Side-chain changes in a minibinder against a YdhG-like protein

The starting design is a helical minibinder of 63 residues. It lays its second helix, and the loop leading into it, across strands and loops of the target, a YdhG-like domain-containing protein from Dysgonomonas. Every structure and binding outcome here is computed, and none has been measured.

Target: MELRPIDSYFLQHNDHINVCLQFLRQHILNLDENISESWKYEMPFFVYKKQMCCYLWVHKKLNQPYIGIVEGALVNNPALIQEGRARMKILLINPYEDLPMETINDILQQMLAIYKK

Starting design: MKKKKLTKKQKKELLEALEDFYESGFNGGENYEVLEALVYLEQADEDDPEVKKIFKKYEKRRQ

Predicted starting complex, target first:
Amino acid sequence: MELRPIDSYFLQHNDHINVCLQFLRQHILNLDENISESWKYEMPFFVYKKQMCCYLWVHKKLNQPYIGIVEGALVNNPALIQEGRARMKILLINPYEDLPMETINDILQQMLAIYKK
Amino acid sequence: MKKKKLTKKQKKELLEALEDFYESGFNGGENYEVLEALVYLEQADEDDPEVKKIFKKYEKRRQ
Repeated sequence: MELRPIDSYFLQHNDHINVCLQFLRQHILNLDENISESWKYEMPFFVYKKQMCCYLWVHKKLNQPYIGIVEGALVNNPALIQEGRARMKILLINPYEDLPMETINDILQQMLAIYKK
Repeated sequence: MKKKKLTKKQKKELLEALEDFYESGFNGGENYEVLEALVYLEQADEDDPEVKKIFKKYEKRRQ
């Protein structure tokens, strides 16, 4: 059995980060039947039909998983941070605590609405 | 979401970001200028022959 690169990404971190990322992966895939995952730019992206809407990554300095929102400028939530990005924003997630599901879902539903028009 | 055609200046800036990506090594979401360039260029002008040529060049270089 051959591992796809996207599958390897979700196995390469410490256990807490891996578990968090795997949960987020499945949660995003379950948002809508038109969402699929894609290995793009050596990163796990999620695509609504033909449009990239978000991705998963690990913040190197903070060692925290995060959700990157491609159209971050169109999503309003105080937990999103931009750093030096022009349009994208990220939600940092502490993998050692209960996930902030209310915040995650608010952000993801606003994101999804952009593409469902 | 509506597609927007990129200006000549925007394409030039995105090309420079892609070259930085290939010269400095990949750092994914932490190299956010390059990541934004890749995502927006591919989505905004995916059918533009000039954009397709740019991505074809860099895809071959990475193989």

On binder helix 2, L35 and V39 cover a hydrophobic patch that includes target M43, F45, M52, Y55 and M88. Binder E36 hydrogen-bonds to the backbone of the target loop at A86, R87 and M88, and binder Y32 and Y40 rest against the same loop. Binder E42 forms a salt bridge with target K40 and a hydrogen bond with target Y41. Ahead of the helix, binder F26 lies on target Y41 and M43, while binder G29 and E30 hydrogen-bond to target Y66. Each variant is compared with the parent sequence, meaning the best design so far, and all changes are in the binder.

1. Carrying E30→N, the binder forms a predicted interaction about as strong as that of the parent sequence. This loop residue still lies against target K60 but gives up its hydrogen bond to target Y66, and binder G29 loses its bond to target R85. Neither bond appears essential. The parent sequence stays.

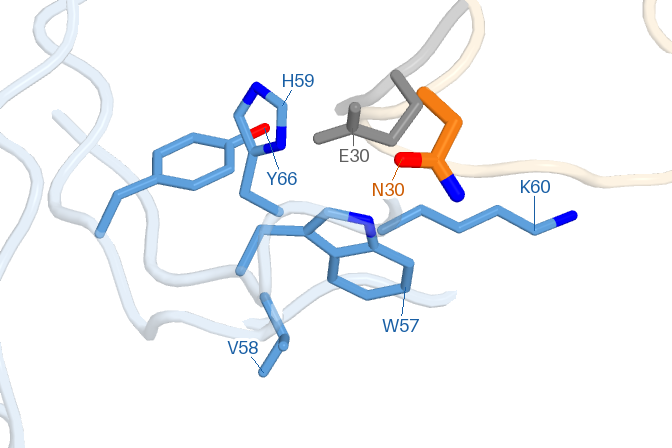
E30→N near target W57, K60 and Y66, with the old side chain gray, the new one orange and target residues blue. Here and below, any dashes link polar atoms that lie close in one sampled model; some don't hold up in repeat predictions, and the text doesn't count them.

2. Against the target, E30→R makes for a worse predicted binder. The glutamate touches target K60 and Y66, whereas the arginine variant cannot be placed reliably. A positive charge beside that lysine is a plausible cause, and the change is dropped.

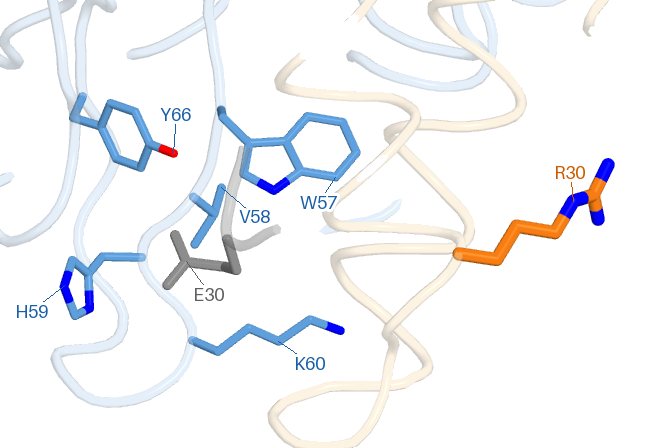
E30→R laid onto the parent's pose, near target K60 and Y66.

3. E30→R, Y32→H and E42→K together are expected to lower affinity sharply. No dependable complex emerges. Besides placing arginine near target K60 again, the variant alters the ring that rests on target G84 and R85 and reverses the charge facing target K40. Repulsion may contribute at both lysines, and none of the changes is kept.

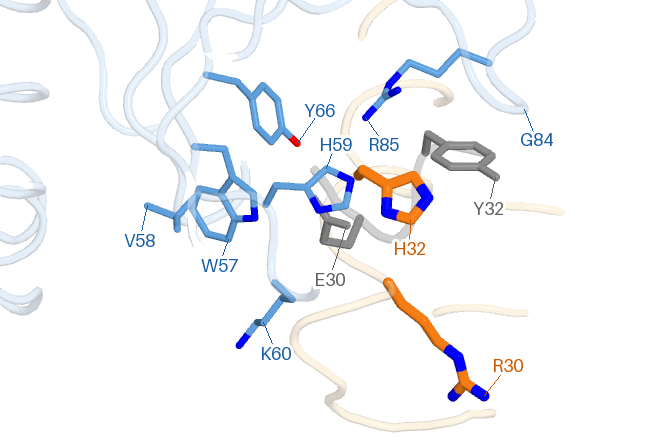
Y32→H and E30→R laid onto the parent's pose, near target K60, Y66, G84 and R85.

4. With E30→Q, the binder is expected to bind about as tightly as the parent sequence, which stays. Glutamine only grazes target K60 and makes no bond to target Y66. Binder G29 also lets go of target R85, and binder Y40 of target M88. Position 30 seems to need no negative charge.

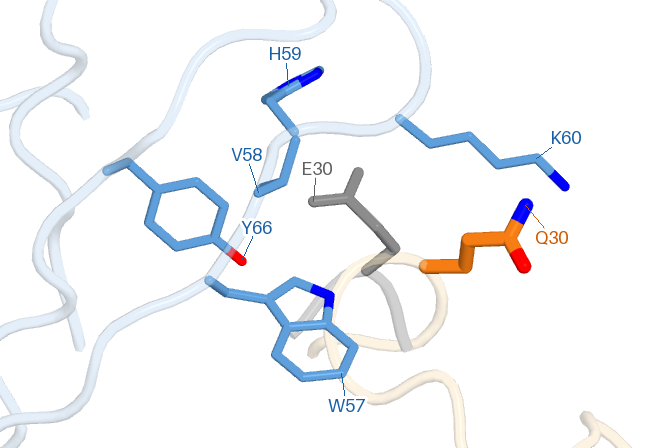
E30→Q beside target H59, K60 and Y66.

5. Against the parent sequence, the combination E30→N, Y40→D and F55→L likely wins on binding. Binder D40 trades the tyrosine's packing and its bond to the target V70 backbone for a salt bridge with target R87. Binder N30 bonds to the target K60 backbone, while L55 in helix 3 stays peripheral. Elsewhere, binder M1 reaches target Y115, and binder V39 loses target Y41 and V70. Since E30→N alone is neutral, the salt bridge is an attractive explanation, though no variant isolates it. All three changes carry forward.

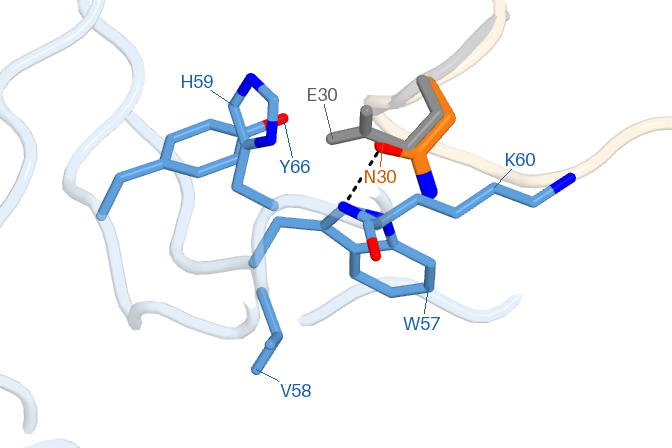
E30→N among target W57, K60 and Y66.

6. The variant with L35→E, D40→R and Q43→R is predicted to be a far weaker binder. It has no reliable placement and is dropped. Glutamate would bring a charge into the patch of target M43, F45, Y55 and M88, where shedding water is costly. Binder R40 would face target R87 in place of a salt bridge, and binder R43 might crowd target Q51 and M52.

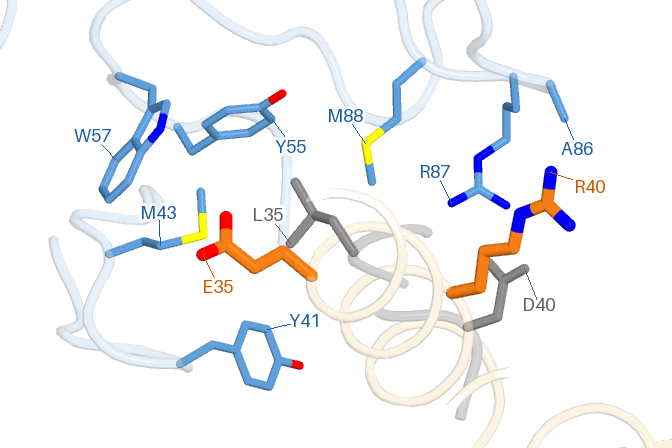
L35→E and D40→R laid onto the parent's pose, near target M43, Y55, R87 and M88.

7. Carrying K2→P, Y32→I and E59→Q, the binder forms a weaker modelled interaction than the parent sequence. Binder Y32 bonds to target E83 and lies along E83 to R85, but isoleucine reaches only R85. The binder loop also loses its bonds to target Y66 and K60. Binder positions 2 and 59 hardly meet the target in either design, so the missing tyrosine is the likeliest cause. The set is discarded.

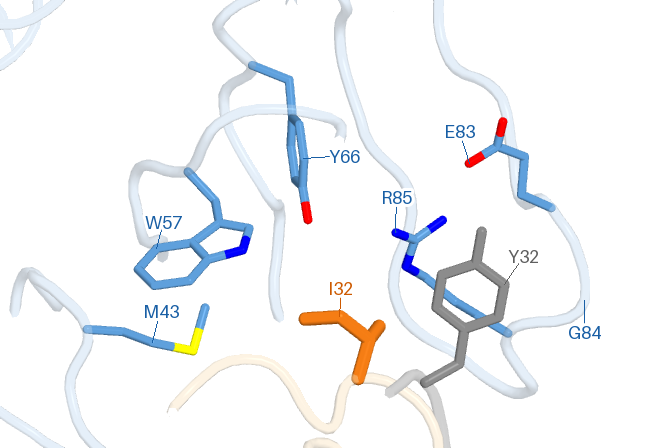
Y32→I beside target E83, G84 and R85.

8. Against the target, K2→P, K3→Y and F26→A make for a better predicted binder. Binder P2 settles against target E71, I114 and Y115 as binder M1 leaves Y115. Neither Y3 nor A26 of the binder holds a lasting contact, so the phenylalanine's packing on target Y41 and M43 is gone. Binder L35 and V39 now reach target Y41, binder G29 switches its backbone bond from target Y66 to W57, and binder N30 loses its bond to target K60. Removing the ring may let the interface reseat, but the credit cannot be divided. This becomes the parent sequence.

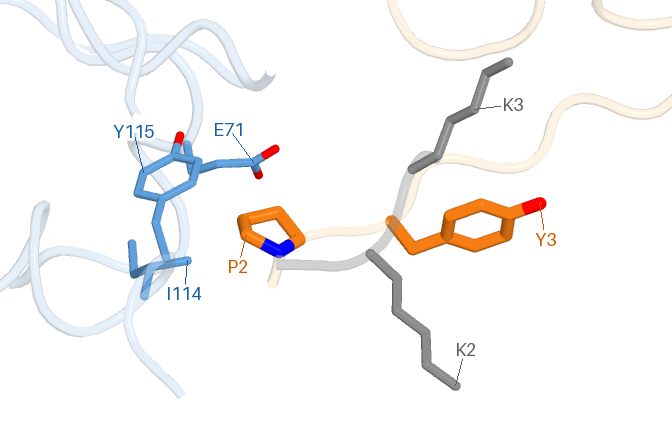
K2→P and K3→Y near target E71, I114 and Y115, with the old binder laid onto the new pose.

9. Y32→P in the binder is expected to lower affinity. Proline keeps contact with target R85 but loses target G84. As with isoleucine, a compact side chain seems unable to cover this loop as a flat tyrosine ring does. Binder Y32 stays.

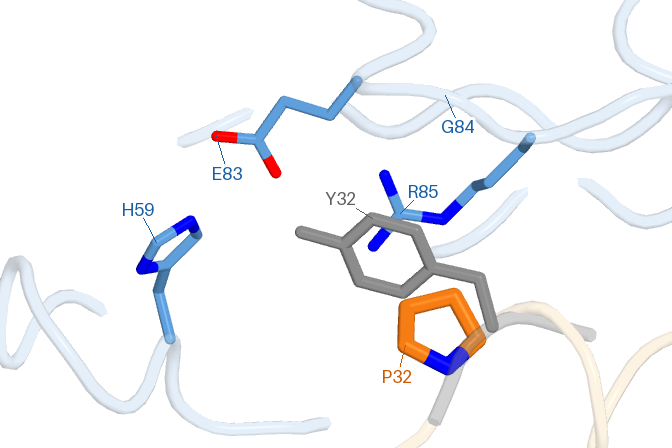
Y32→P next to target E83, G84 and R85.

10. With V39→N, E42→Q and K60→I, the binder is expected to bind far less tightly. Its position on the target becomes uncertain. Asparagine would put a polar amide among target Y41, F45, M52 and M88, and glutamine cannot form the salt bridge to target K40. The binder's own K60, in helix 3, has no regular partner on the target, making the helix 2 changes the likelier causes. None is kept.

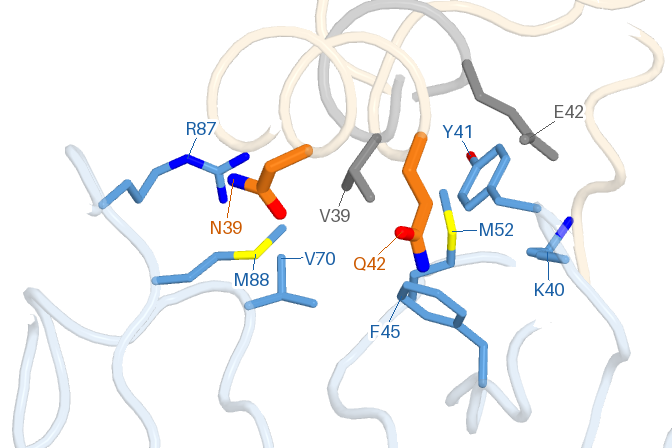
V39→N and E42→Q laid onto the parent's pose, near target K40, Y41, F45 and M52.

11. Against the parent sequence, the set E36→L, L38→H and L55→F likely loses on binding by a wide margin. No trustworthy complex results. A leucine side chain cannot replace the bonds from binder E36 to the target backbone at A86 to M88, and histidine offers target Y41 a more polar surface than binder L38 does. Binder L55 only brushes that tyrosine. The parent sequence stands.

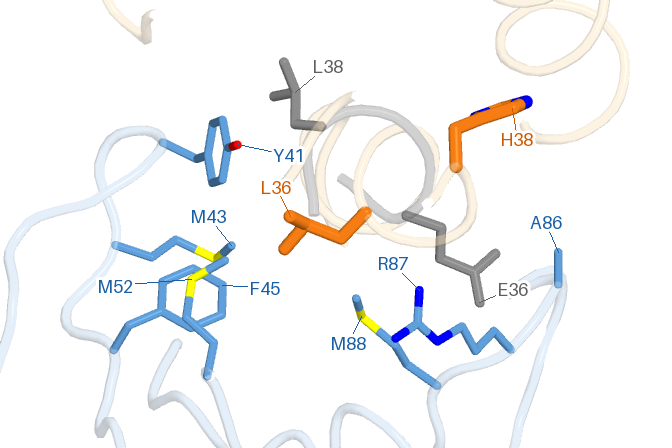
E36→L and L38→H with target Y41, A86, R87 and M88.

12. As a variant of the parent sequence, G28→A is predicted to be a stronger binder. The alanine only skims target Y41 and M43, so its own contacts explain little. Nearby, binder N27 gains a bond to the target E42 backbone and leans on target W57, to which binder N30 now hydrogen-bonds. Binder P2 leaves target I114 and Y115, and binder Q43 loses a bond to the target M52 backbone. Alanine is less flexible than glycine and may steady the loop in a useful shape. The change carries forward.

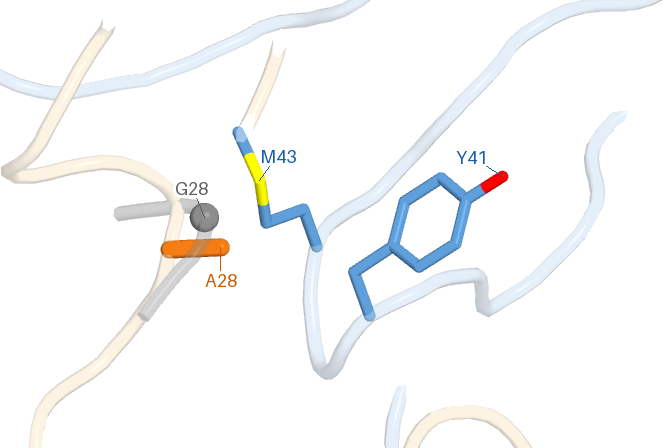
G28→A near target Y41 and M43.

13. Carrying L18→A, N27→T and N30→D, the binder forms a weaker computed interaction. Binder T27 still touches target W57 but lacks the bond to the target E42 backbone. Binder D30 keeps the bond to target W57 while its packing moves to target K60. Position 18, in binder helix 1, is off the interface, though a smaller residue could loosen the fold. The causes remain entangled, and the set is dropped.

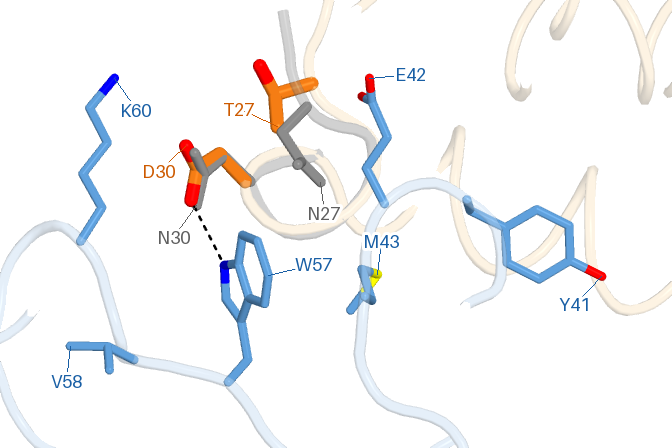
N30→D and N27→T near target E42, W57 and K60.

14. Against the target, E36→Q makes for a worse predicted binder. Glutamine loses the backbone bonds to target A86, R87 and M88 and retains only packing against M88. New contacts elsewhere, such as binder Y32 bonding to target E83, come with losses at binder N27, N30 and L35. The two side chains are similar in size, which suggests that this loop favors a carboxylate to accept bonds from its backbone NH groups. Binder E36 stays.

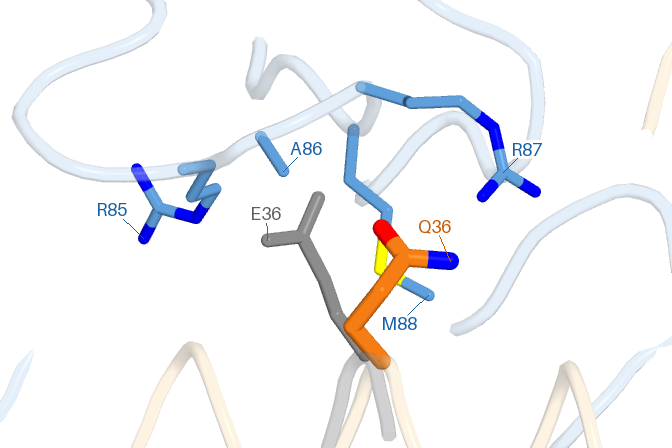
E36→Q beside target R85, A86, R87 and M88.

15. E36→Q, Y58→D and R61→E in the binder are expected to lower affinity greatly. The variant finds no convincing placement and is discarded. In the parent sequence, binder Y58 rests on target Y41 and binder R61 pairs with target E42. The loss exceeds that from E36→Q alone, suggesting that removing the ring, bringing acids near target E42, or both, adds a cost.

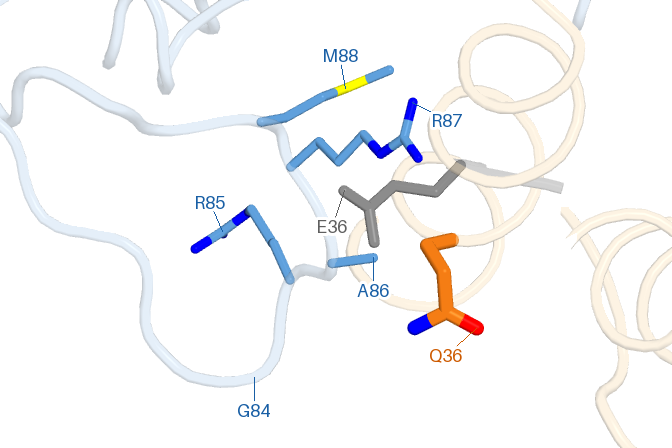
E36→Q with the target loop from G84 to M88.

16. With L35→F, E42→K and R61→S, the binder is expected to bind much less tightly. The complex is too uncertain to read, so the old contacts are the only guide. Phenylalanine may be too bulky for the leucine's place among target M43, F45 and Y55, lysine would face target K40, and serine gives up the salt bridge to target E42. None carries forward.

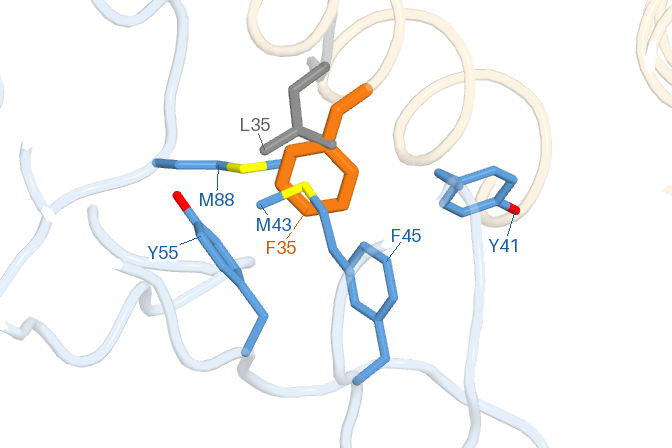
L35→F among target Y41, M43, F45, Y55 and M88.

17. Against the parent sequence, the combination E36→K, E42→D and Q43→E likely loses heavily on binding. No reliable binding mode appears. Lysine cannot accept the target loop's backbone bonds and would sit near target R85 and R87, making it a strong suspect. The variant also shortens the acid facing target K40 and Y41 and replaces the amide bonded to target R87. It is set aside.

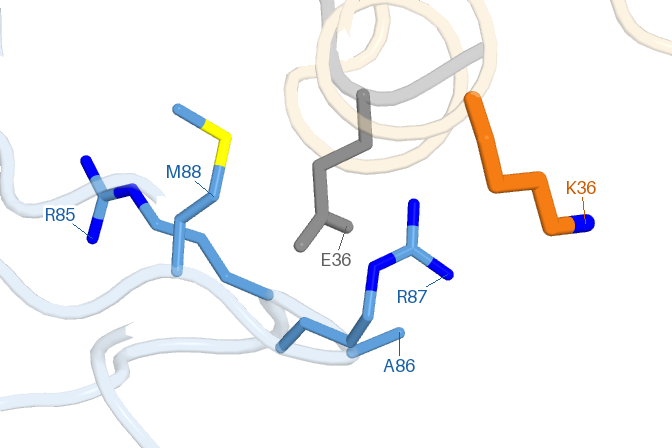
E36→K next to target R85, A86, R87 and M88.

18. The variant with Y32→R, E42→D and Q63→V is predicted to be a far weaker binder. Binder R32 bonds to the target E83 backbone but brings its positive charge close to target R85. Binder D42 keeps the salt bridge to target K40 yet loses the bond to target Y41, perhaps for lack of reach. Binder position 63 remains off the interface. The binder shifts, and its loop loses packing on target W57 and the bond to target E42. These changes are dropped.

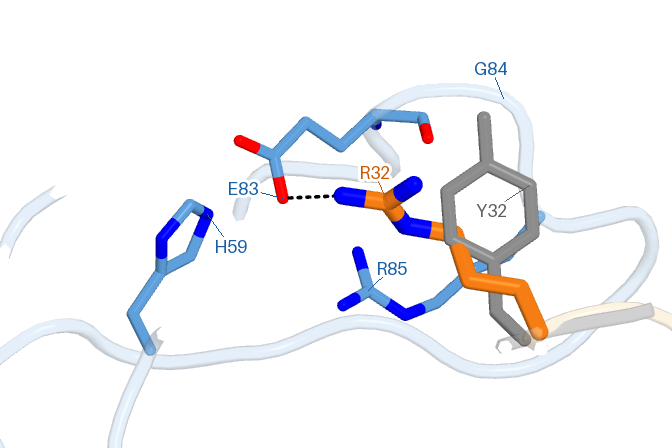
Y32→R near target H59, E83, G84 and R85.

The best design is variant 12, which is predicted to bind far better than the start. It carries K2→P, K3→Y, F26→A, G28→A, E30→N, Y40→D and F55→L.

Final design: MPYKKLTKKQKKELLEALEDFYESGANAGNNYEVLEALVDLEQADEDDPEVKKILKKYEKRRQ

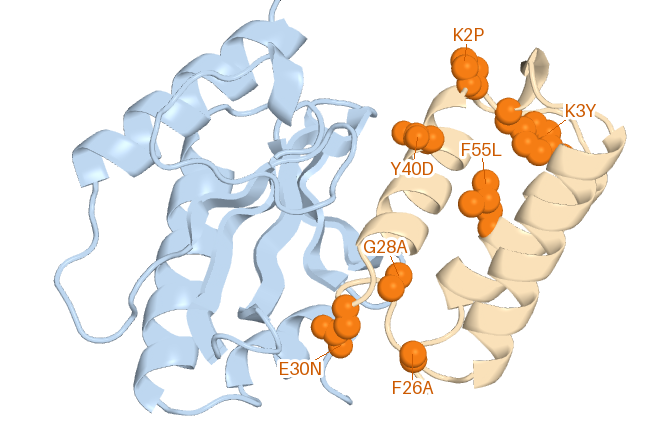
The whole final complex, with the target pale blue, the binder pale orange and side chains that differ from the start as orange spheres.

The predictions favor a binder helix with an aliphatic center and acidic edges. Binder L35 and V39 cover the patch around target F45 and M88, and binder L38 meets target Y41. Binder E36 holds the target backbone from A86 to M88, binder D40 pairs with target R87, and binder E42 reaches both target K40 and Y41. A tyrosine at binder position 32 suits target G84 and R85. Among these positions, only 32 and 36 are tested by single changes, so the other preferences rest on contacts and combined changes.

In the preceding binder loop, the predictions favor alanine over glycine at 28, with asparagines at 27 and 30 meeting target W57, and they do not require a ring at 26. Binder Y58 and R61 appear to add support at target Y41 and E42. The designs that fare best avoid positive charge at binder positions 30, 32, 36, 40 and 42, which face target lysines and arginines. They also keep polar side chains out of binder positions 35 and 39 and preserve the carboxylate at 36.